The target, a beta-lactamase-related domain-containing protein, has this sequence: MAQIQGRLDPKFEELRNLFQKNLDSKAEVGASISLNIDGKDVVDIWGGYADEECTRPWESDTIVGVWSSTKGLASLAVLMLVDRGLVDVNAKVAQYWPEFAANGKQNIEIRHLMSHTSGLSAWEEKVTMDDVCDQEGAAAKLAAQAPLWEPGTGSAYHVVTYGVLIAEVVRRVTGKSLKQFVAEEIAAPLKADFQIGLLDEDIPRVSNVIPLKGTPPLAAPEAGSVAFKTLTNPALDVNMLRSETIRKADLSSFNGFTNARAMNRIFSILALGGEVNGVRLLSQKTIDLVFQEQSDGIDLVTGQPLSWGVGYALGGRGCVNFMPTGRVGVWGGWGGSLFVFDADRKLTFTYAMNQMSYQMMADGREGGYLRAVYKALGVTIS

The starting binder has this one: MDVSKLSKEFKIMLLQELQEKGFISYMVSVETLDEQRAEQLINYLIGFGDEEVIELYKEYEEKNN

Co-folded model of the target and the binder:
Amino acid sequence: MAQIQGRLDPKFEELRNLFQKNLDSKAEVGASISLNIDGKDVVDIWGGYADEECTRPWESDTIVGVWSSTKGLASLAVLMLVDRGLVDVNAKVAQYWPEFAANGKQNIEIRHLMSHTSGLSAWEEKVTMDDVCDQEGAAAKLAAQAPLWEPGTGSAYHVVTYGVLIAEVVRRVTGKSLKQFVAEEIAAPLKADFQIGLLDEDIPRVSNVIPLKGTPPLAAPEAGSVAFKTLTNPALDVNMLRSETIRKADLSSFNGFTNARAMNRIFSILALGGEVNGVRLLSQKTIDLVFQEQSDGIDLVTGQPLSWGVGYALGGRGCVNFMPTGRVGVWGGWGGSLFVFDADRKLTFTYAMNQMSYQMMADGREGGYLRAVYKALGVTIS
Amino acid sequence: MDVSKLSKEFKIMLLQELQEKGFISYMVSVETLDEQRAEQLINYLIGFGDEEVIELYKEYEEKNN
Repeated sequence: MAQIQGRLDPKFEELRNLFQKNLDSKAEVGASISLNIDGKDVVDIWGGYADEECTRPWESDTIVGVWSSTKGLASLAVLMLVDRGLVDVNAKVAQYWPEFAANGKQNIEIRHLMSHTSGLSAWEEKVTMDDVCDQEGAAAKLAAQAPLWEPGTGSAYHVVTYGVLIAEVVRRVTGKSLKQFVAEEIAAPLKADFQIGLLDEDIPRVSNVIPLKGTPPLAAPEAGSVAFKTLTNPALDVNMLRSETIRKADLSSFNGFTNARAMNRIFSILALGGEVNGVRLLSQKTIDLVFQEQSDGIDLVTGQPLSWGVGYALGGRGCVNFMPTGRVGVWGGWGGSLFVFDADRKLTFTYAMNQMSYQMMADGREGGYLRAVYKALGVTIS
Repeated sequence: MDVSKLSKEFKIMLLQELQEKGFISYMVSVETLDEQRAEQLINYLIGFGDEEVIELYKEYEEKNN
């Protein structure tokens, strides 16, 4: 029986009990959970095993691929450039990246990239994951093509293209790759173990994700749809973060390695007014931009109702309507990793795990843990 | 796994069998897909790592060889 380790305020005992239940049933193999309220780490727990065979315990410093939770770092990087006055979310992308204006894209704004409304959720030409690992080349292909739908009229989640597009803006503005910017200006100052471009010395403490046995029937995207183009070109593979080439590349849409504690330190920037442990990355004025709704409706890729802010989905709406209303941001990764920041409650919840679940965001184990947190706080949720 | 090495015929037959066995949750007209789209859909489906889907893919791979 795997034992939960770490620290937890007794107020959250139901969260601990649910986590223990999931470890006992093997719904969890190994995971970490963190909760920060008002700058205090009131939950910092982990448990289980780092491997499917249960031969390596999940340790305090175990890290795992968190898939699309990585996009939260790409979003934060641009927000830092906004805070420095180097980027305006309402400016044309072509102001920073002139080639982007090709094929009628001259009026697409930075906020459209950051809300998945740019029309560039996929490459029109066939690409491989190796092509995508060449961030500059992959970005040039997107700059050269026409949008797949009218920009600004609705969202289609930029599964792979988000990080490619954002990294090019960051590179054009700063001269740094997004991988470099994240390491030097986010992870190092916060002492947060969130890596884009996994270091060789850290491979022994990596937990590889575990495919779900008995996957439910999949809703295949319709041929010719935006969803088909986005989900299949290139398709993700649950085991691809085991590839040395992929885990080391600048792929901020999905290849970050971290744990719940590091995600919590980083995304607490957005809940705590821009400063965590004496390190300031943003002003409140810049954080306020996150909560300006950019899109609300059925997302063309996920098929789910989503409300997008600048860089993050907005809680209390759409498929996450059980979350409180107010200044709440959320996103997560394939398999169930999750981060939630609530600027009204000064609360950040984070979760990272190795056992994949293919339910929609906040509809699996991660949603259960988050509901236990809100229940403990006396917050009414559905 | 290199789905590009399957013939177009085998790609379509694999998708039809996956649909028949209930691994795809609704009916799609897989027989009308061109080879590139069939390959893309197979890669999407096998990317979830389901043992039964992968075993079926490997059966078609063996037939192709």

The site is mostly target loop, including the stretch from Thr215 to Ala223, along with Lys126, Val238, Trp334 and Tyr358. Phe228, Leu231 and Thr232 add a helical patch. The binder meets this surface with its second helix and the loops on either side. It is 65 residues long, so every higher number belongs to the target.

All structures and binding effects here are computed, and none is measured. Each round edits the best design so far, called the parent sequence.

## Round 1: Arg37 and Tyr44

What happens if the binder's Arg37 goes to Thr and Tyr44 to Glu? Both sit on the second helix, Arg37 against the target's Phe228 and Tyr44 against Pro221, Leu231 and Thr232.

Predicted binding is far weaker, and the model cannot place the binder reliably. A charged group probably suits this largely nonpolar patch poorly, though the shorter Thr37 may share the blame.

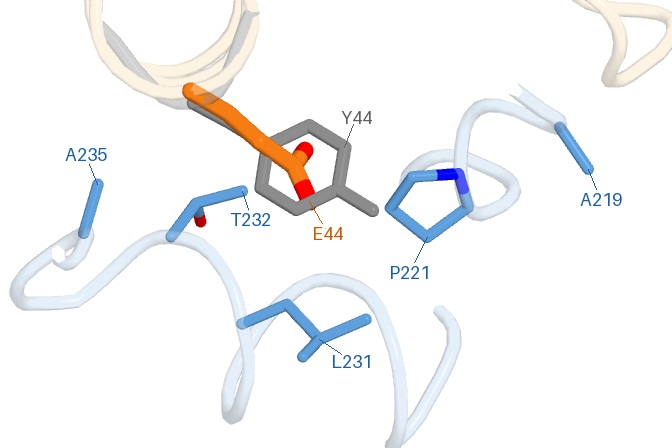
Tyr44 to Glu, laid onto the earlier pose near Pro221, Leu231 and Thr232, with the old side chain gray, the new one orange and target residues blue. Here and below, any dashes link polar atoms that lie close in one sampled model; only those that persist from model to model count as bonds in the text.

## Round 2: Ser25 and Asp50

How about Ser25 to Pro with Asp50 to Asn? These loop residues form hydrogen bonds to the target, Ser25 with the Leu218 backbone and Asp50 with Thr215.

The variant comes out far behind in the prediction. Pro25 only grazes Ala220, Asn50 merely brushes Gly214 through Pro216, and the binder's Phe23 also loses its backbone bond to Leu218. Proline has no backbone NH to donate and restricts the loop's shape, making it the likelier cause.

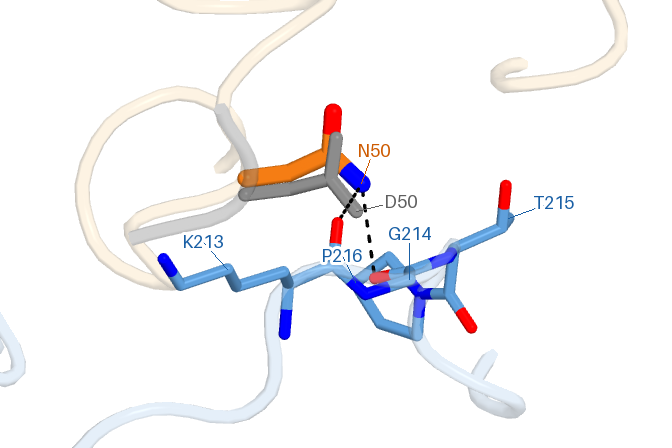
Asp50 to Asn beside the target's Gly214, Thr215 and Pro216.

## Round 3: Asp50 and Glu62

What if Asp50 to Asn is paired with Glu62 to Ala? Asp50 bonds to and rests on Thr215, while Glu62, on the third helix, has no lasting target contact.

This pair comes out ahead in the prediction and becomes the parent sequence. Asn50 still rests on Thr215, without the hydrogen bonds, and Ala62 stays out of contact. The contacts do not explain the gain, though shedding negative charge may help. The result does strengthen the suspicion of proline in round 2.

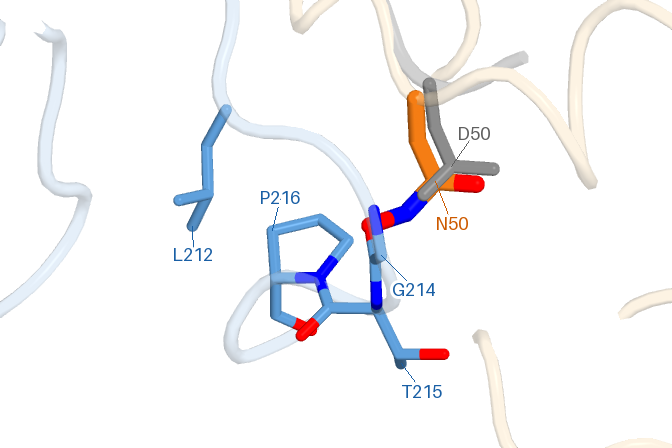
Asp50 to Asn near the target's Leu212, Gly214, Thr215 and Pro216.

## Round 4: Phe23 and Asn50

Where do Phe23 to Tyr and Asn50 to Asp lead? In the parent sequence, the loop residue Phe23 lightly touches Leu218, and Asn50 lies on Thr215.

They lead to much weaker predicted binding. Tyr23 now contacts and hydrogen-bonds to Thr215, while Asp50 only skims the surrounding loop. Tyrosine may be displacing residue 50, though the restored charge could also matter.

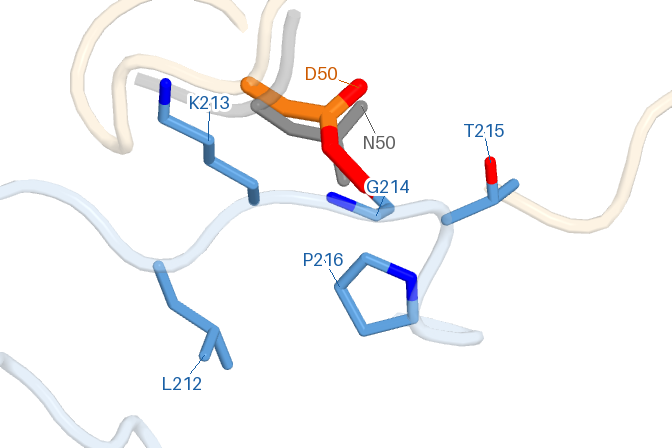
Asn50 to Asp beside the target's Leu212 through Pro216.

## Round 5: Gln40 and Tyr44

What comes of Gln40 to Ala and Tyr44 to Phe? Gln40 lies against Phe228 and Thr232, and Tyr44 covers Pro221, Leu231 and Thr232.

The design falls behind in the prediction. Ala40 keeps both partners, but Phe44 loses Thr232, and the binder's Leu41 leaves Phe228. Both edits remove atoms, so a looser fit on the helical patch is plausible.

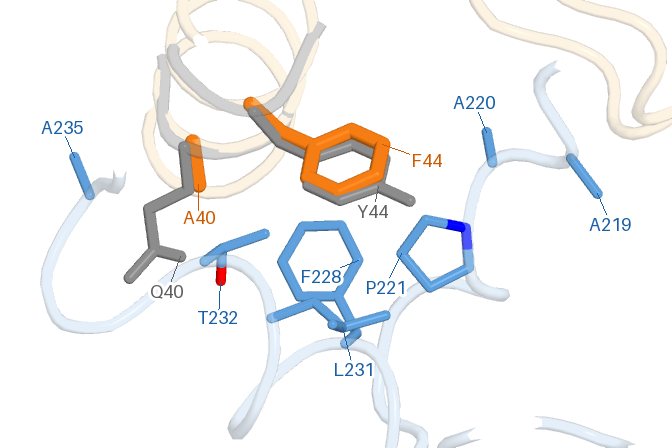
Tyr44 to Phe and Gln40 to Ala against the target's Pro221, Phe228, Leu231 and Thr232.

## Round 6: Ser25 and Asn43

What do Ser25 to Phe and Asn43 to Phe do? Ser25 bonds to the Leu218 backbone, and Asn43, on the second helix, just reaches Ala235.

Predicted binding is much weaker, with no dependable bound structure. Either new ring could crowd a place where a small polar residue fits.

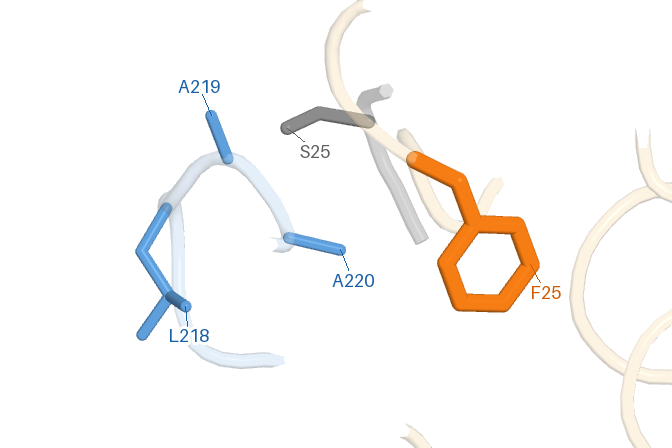
Ser25 to Phe near the target's Leu218, Ala219 and Ala220.

## Round 7: Ser25 and Phe48

And Ser25 to Gly with Phe48 to Gln? Ser25 pairs with Leu218. Phe48, at the end of the second helix, nestles against Trp334 and Tyr358, and its backbone hydrogen-bonds to the latter.

The prediction puts this variant far behind, and again no trustworthy pose emerges. Glycine may loosen the loop just as glutamine removes aromatic packing.

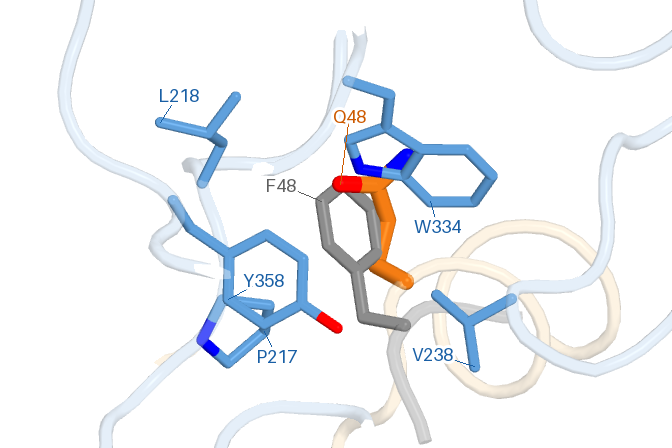
Phe48 to Gln among the target's Leu218, Val238, Trp334 and Tyr358.

## Round 8: Ser25 and Arg37

How does Ser25 to Asn fare alongside Arg37 to Glu? Ser25 bonds to Leu218 through both backbone and side chain, and Arg37 leans on Phe228.

Predicted binding is stronger, and both edits join the parent sequence. Asn25 keeps the backbone pairing, Glu37 still leans on Phe228, and the binder's Gln36 gains contact with Lys126. Asparagine may preserve the loop's shape, and trading a positive charge for a negative one may ease the approach to that lysine. Neither edit can take sole credit.

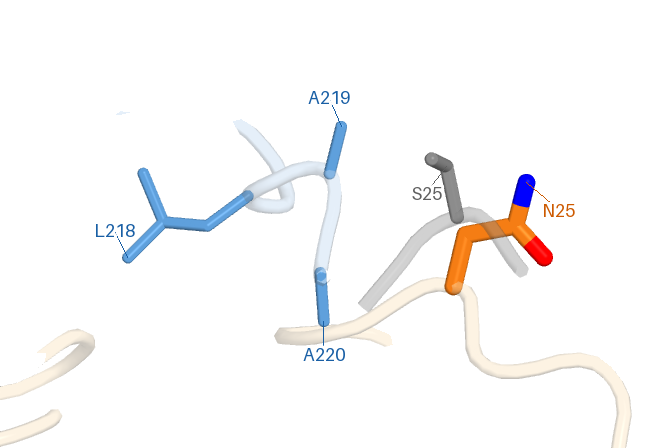
Ser25 to Asn alongside the target's Leu218, Ala219 and Ala220.

## Round 9: Gln36 and Phe48

What follows from Gln36 to Glu and Phe48 to Gln? Gln36, on the second helix, touches Lys126, while Phe48 sits among Leu218, Trp334 and Tyr358.

The pair comes out behind in the prediction. Despite its opposite charge, Glu36 hardly meets Lys126. Gln48 keeps Leu218 and Trp334 but loses Tyr358, backbone bond included, suggesting that a ring fills this corner better.

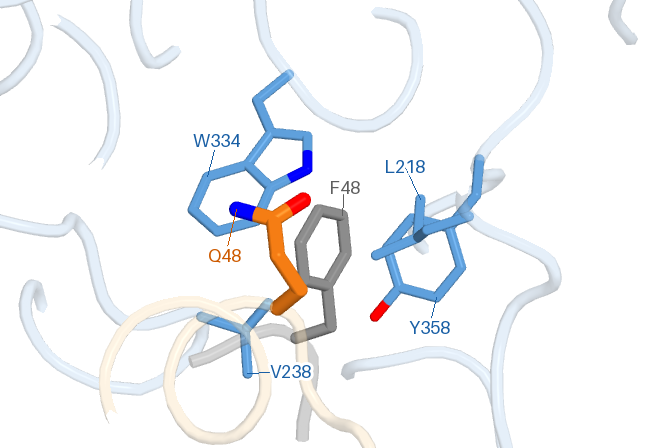
Phe48 to Gln facing the target's Leu218, Trp334 and Tyr358.

## Round 10: Phe48 and Asn64

What if Phe48 to Gln comes with Asn64 to Gln? Phe48 has the same partners as before, and Asn64, on the third helix, has no steady ones.

Predicted binding is weaker. Gln48 again loses Tyr358, and the binder's Gln40 leaves Thr232, although Phe23 gains a hydrogen bond to Ala220 and Glu51 to Gly214. Since Gln64 stays off the interface, the missing ring is the likelier cause.

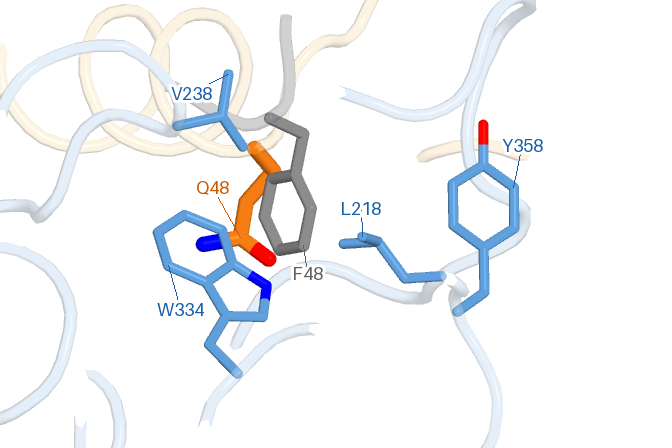
Phe48 to Gln with the target's Leu218, Val238, Trp334 and Tyr358.

## Round 11: Gln36 and Gln40

What about Gln36 to Glu and Gln40 to Leu? Gln36 meets Lys126, and Gln40 spans Phe228 and Thr232.

The prediction is about level, so the parent sequence stays. Glu36 only brushes Lys126, while Leu40 keeps both partners. Position 40 may depend more on bulk than on polarity.

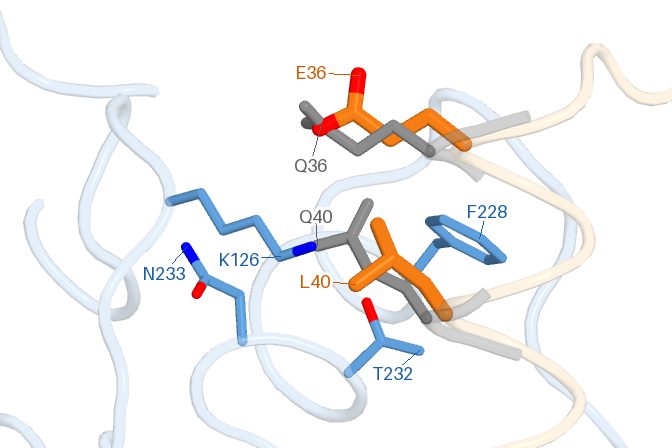
Gln40 to Leu and Gln36 to Glu near the target's Lys126, Phe228 and Thr232.

## Round 12: Met27 and Phe48

Where does Met27 to Lys with Phe48 to Gln land? The loop residue Met27 touches Glu222 and bonds to it through its own backbone. Phe48 contacts Leu218, Trp334 and Tyr358.

Predicted binding is essentially unchanged, and neither edit is kept. Lys27 finds no steady partner, Gln48 loses Tyr358, and Gln40 leaves Thr232, while the binder's Glu51 picks up Lys213. These contacts do not explain the tie, but it suggests that losing Phe48 can be offset.

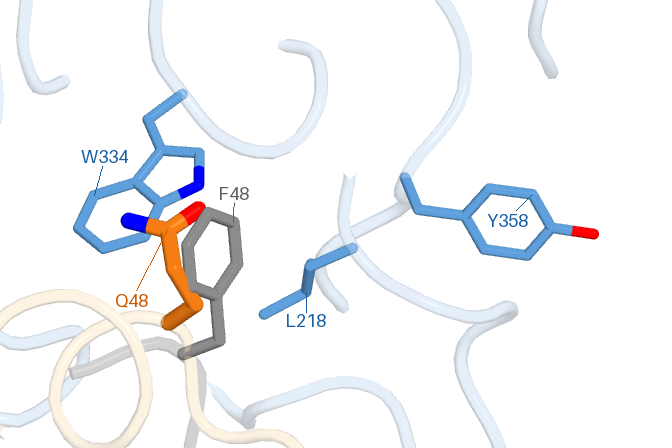
Phe48 to Gln next to the target's Leu218, Trp334 and Tyr358.

## Round 13: Ile24 and Glu37

What is the effect of Ile24 to Thr and Glu37 to His? Ile24 rests on Ala220 from the binder's loop, and Glu37 rests on Phe228.

Here the design drops far behind in the prediction. Thr24 only skims Leu218 through Ala220. His37 keeps Phe228 and adds Ala223, but Gln36 loses Lys126. Thinner nonpolar packing at 24, the lost charge at 37, or both could be responsible.

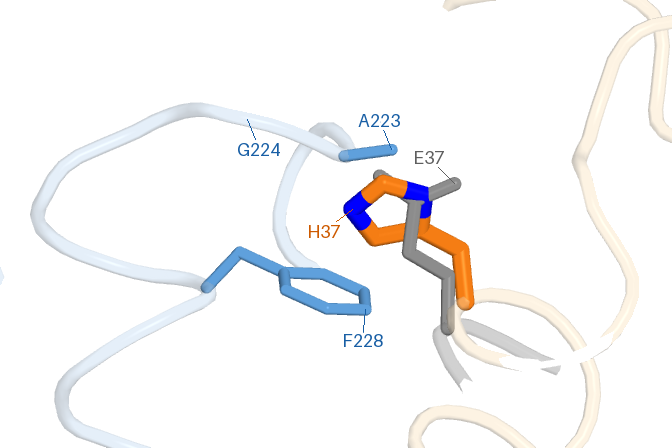
Glu37 to His beside the target's Ala223, Gly224 and Phe228.

## Round 14: Ile24 and Gln36

How do Ile24 to His and Gln36 to Met compare? The original side chains contact Ala220 and Lys126, respectively.

Predicted binding is far weaker. Neither new residue holds a target contact, although the binder's Glu51 gains a hydrogen bond to Gly214. Both large losses involving position 24 put a more polar residue there, hinting that isoleucine helps seat the loop.

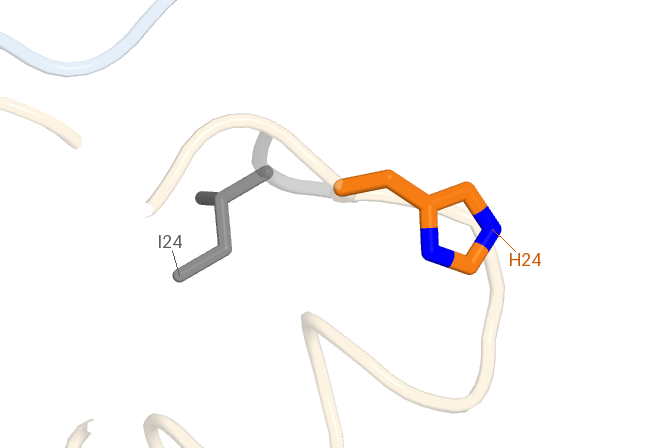
Ile24 to His, with the old binder laid onto the new pose and no target residue near enough to draw.

## Round 15: Gln40 and Asn50

What happens with Gln40 to Leu and Asn50 to Thr? Gln40 lies on Phe228 and Thr232, and Asn50 on Thr215.

The variant roughly ties in the prediction, leaving the parent sequence in place. Leu40 keeps its partners, Thr50 hydrogen-bonds to Thr215, and Glu37 reaches Ala223. However, Lys126 loses both Gln36 and a salt bridge with the binder's Glu39, so gains and losses may cancel.

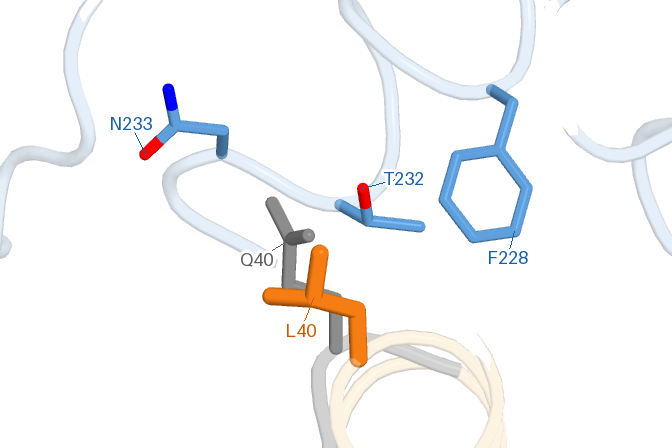
Gln40 to Leu against the target's Phe228, Thr232 and Asn233.

## What the target wants

The best design comes from round 8 and carries Ser25 to Asn, Arg37 to Glu, Asp50 to Asn and Glu62 to Ala: MDVSKLSKEFKIMLLQELQEKGFINYMVSVETLDEQEAEQLINYLIGFGNEEVIELYKEYEAKNN

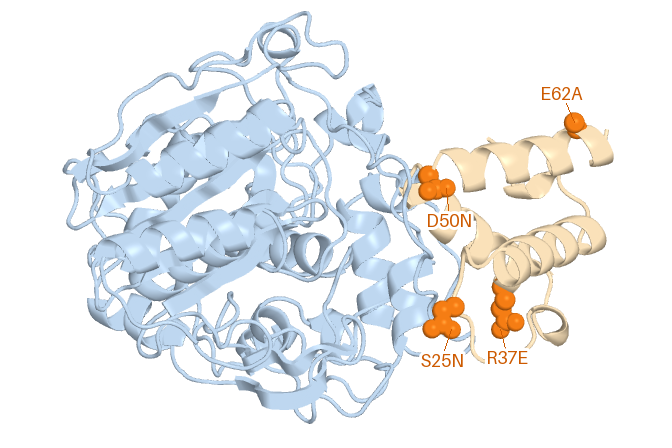
The final complex, with the target pale blue, the binder pale orange and the side chains that differ from the start as orange spheres.

Its interface is modelled with confidence, and its predicted binding is stronger than the starting binder's. Because edits always come in pairs, preferences at single positions remain inferences.

The predictions favor a binder loop, Phe23 through Met27, that follows the target from Leu218 to Ala223 and bonds to its backbone. That means nonpolar Ile at 24 and a small polar residue, Asn or Ser, at 25.

On the second helix, they favor Tyr44 over Pro221, Leu231 and Thr232, with Glu37, Leu41 and either Gln or Leu at 40 covering Phe228. Gln36 and Glu39 meet Lys126, Leu45 touches Leu218, and Gly47 pairs with the Val238 backbone. An aromatic Phe48 is usually preferred against Trp334 and Tyr358, and neutral, polar Asn or Thr suits position 50 beside Thr215.

The predictions argue against designs with Tyr at 23, polar residues at 24, Pro, Gly or Phe at 25, or a smaller or charged residue at 44.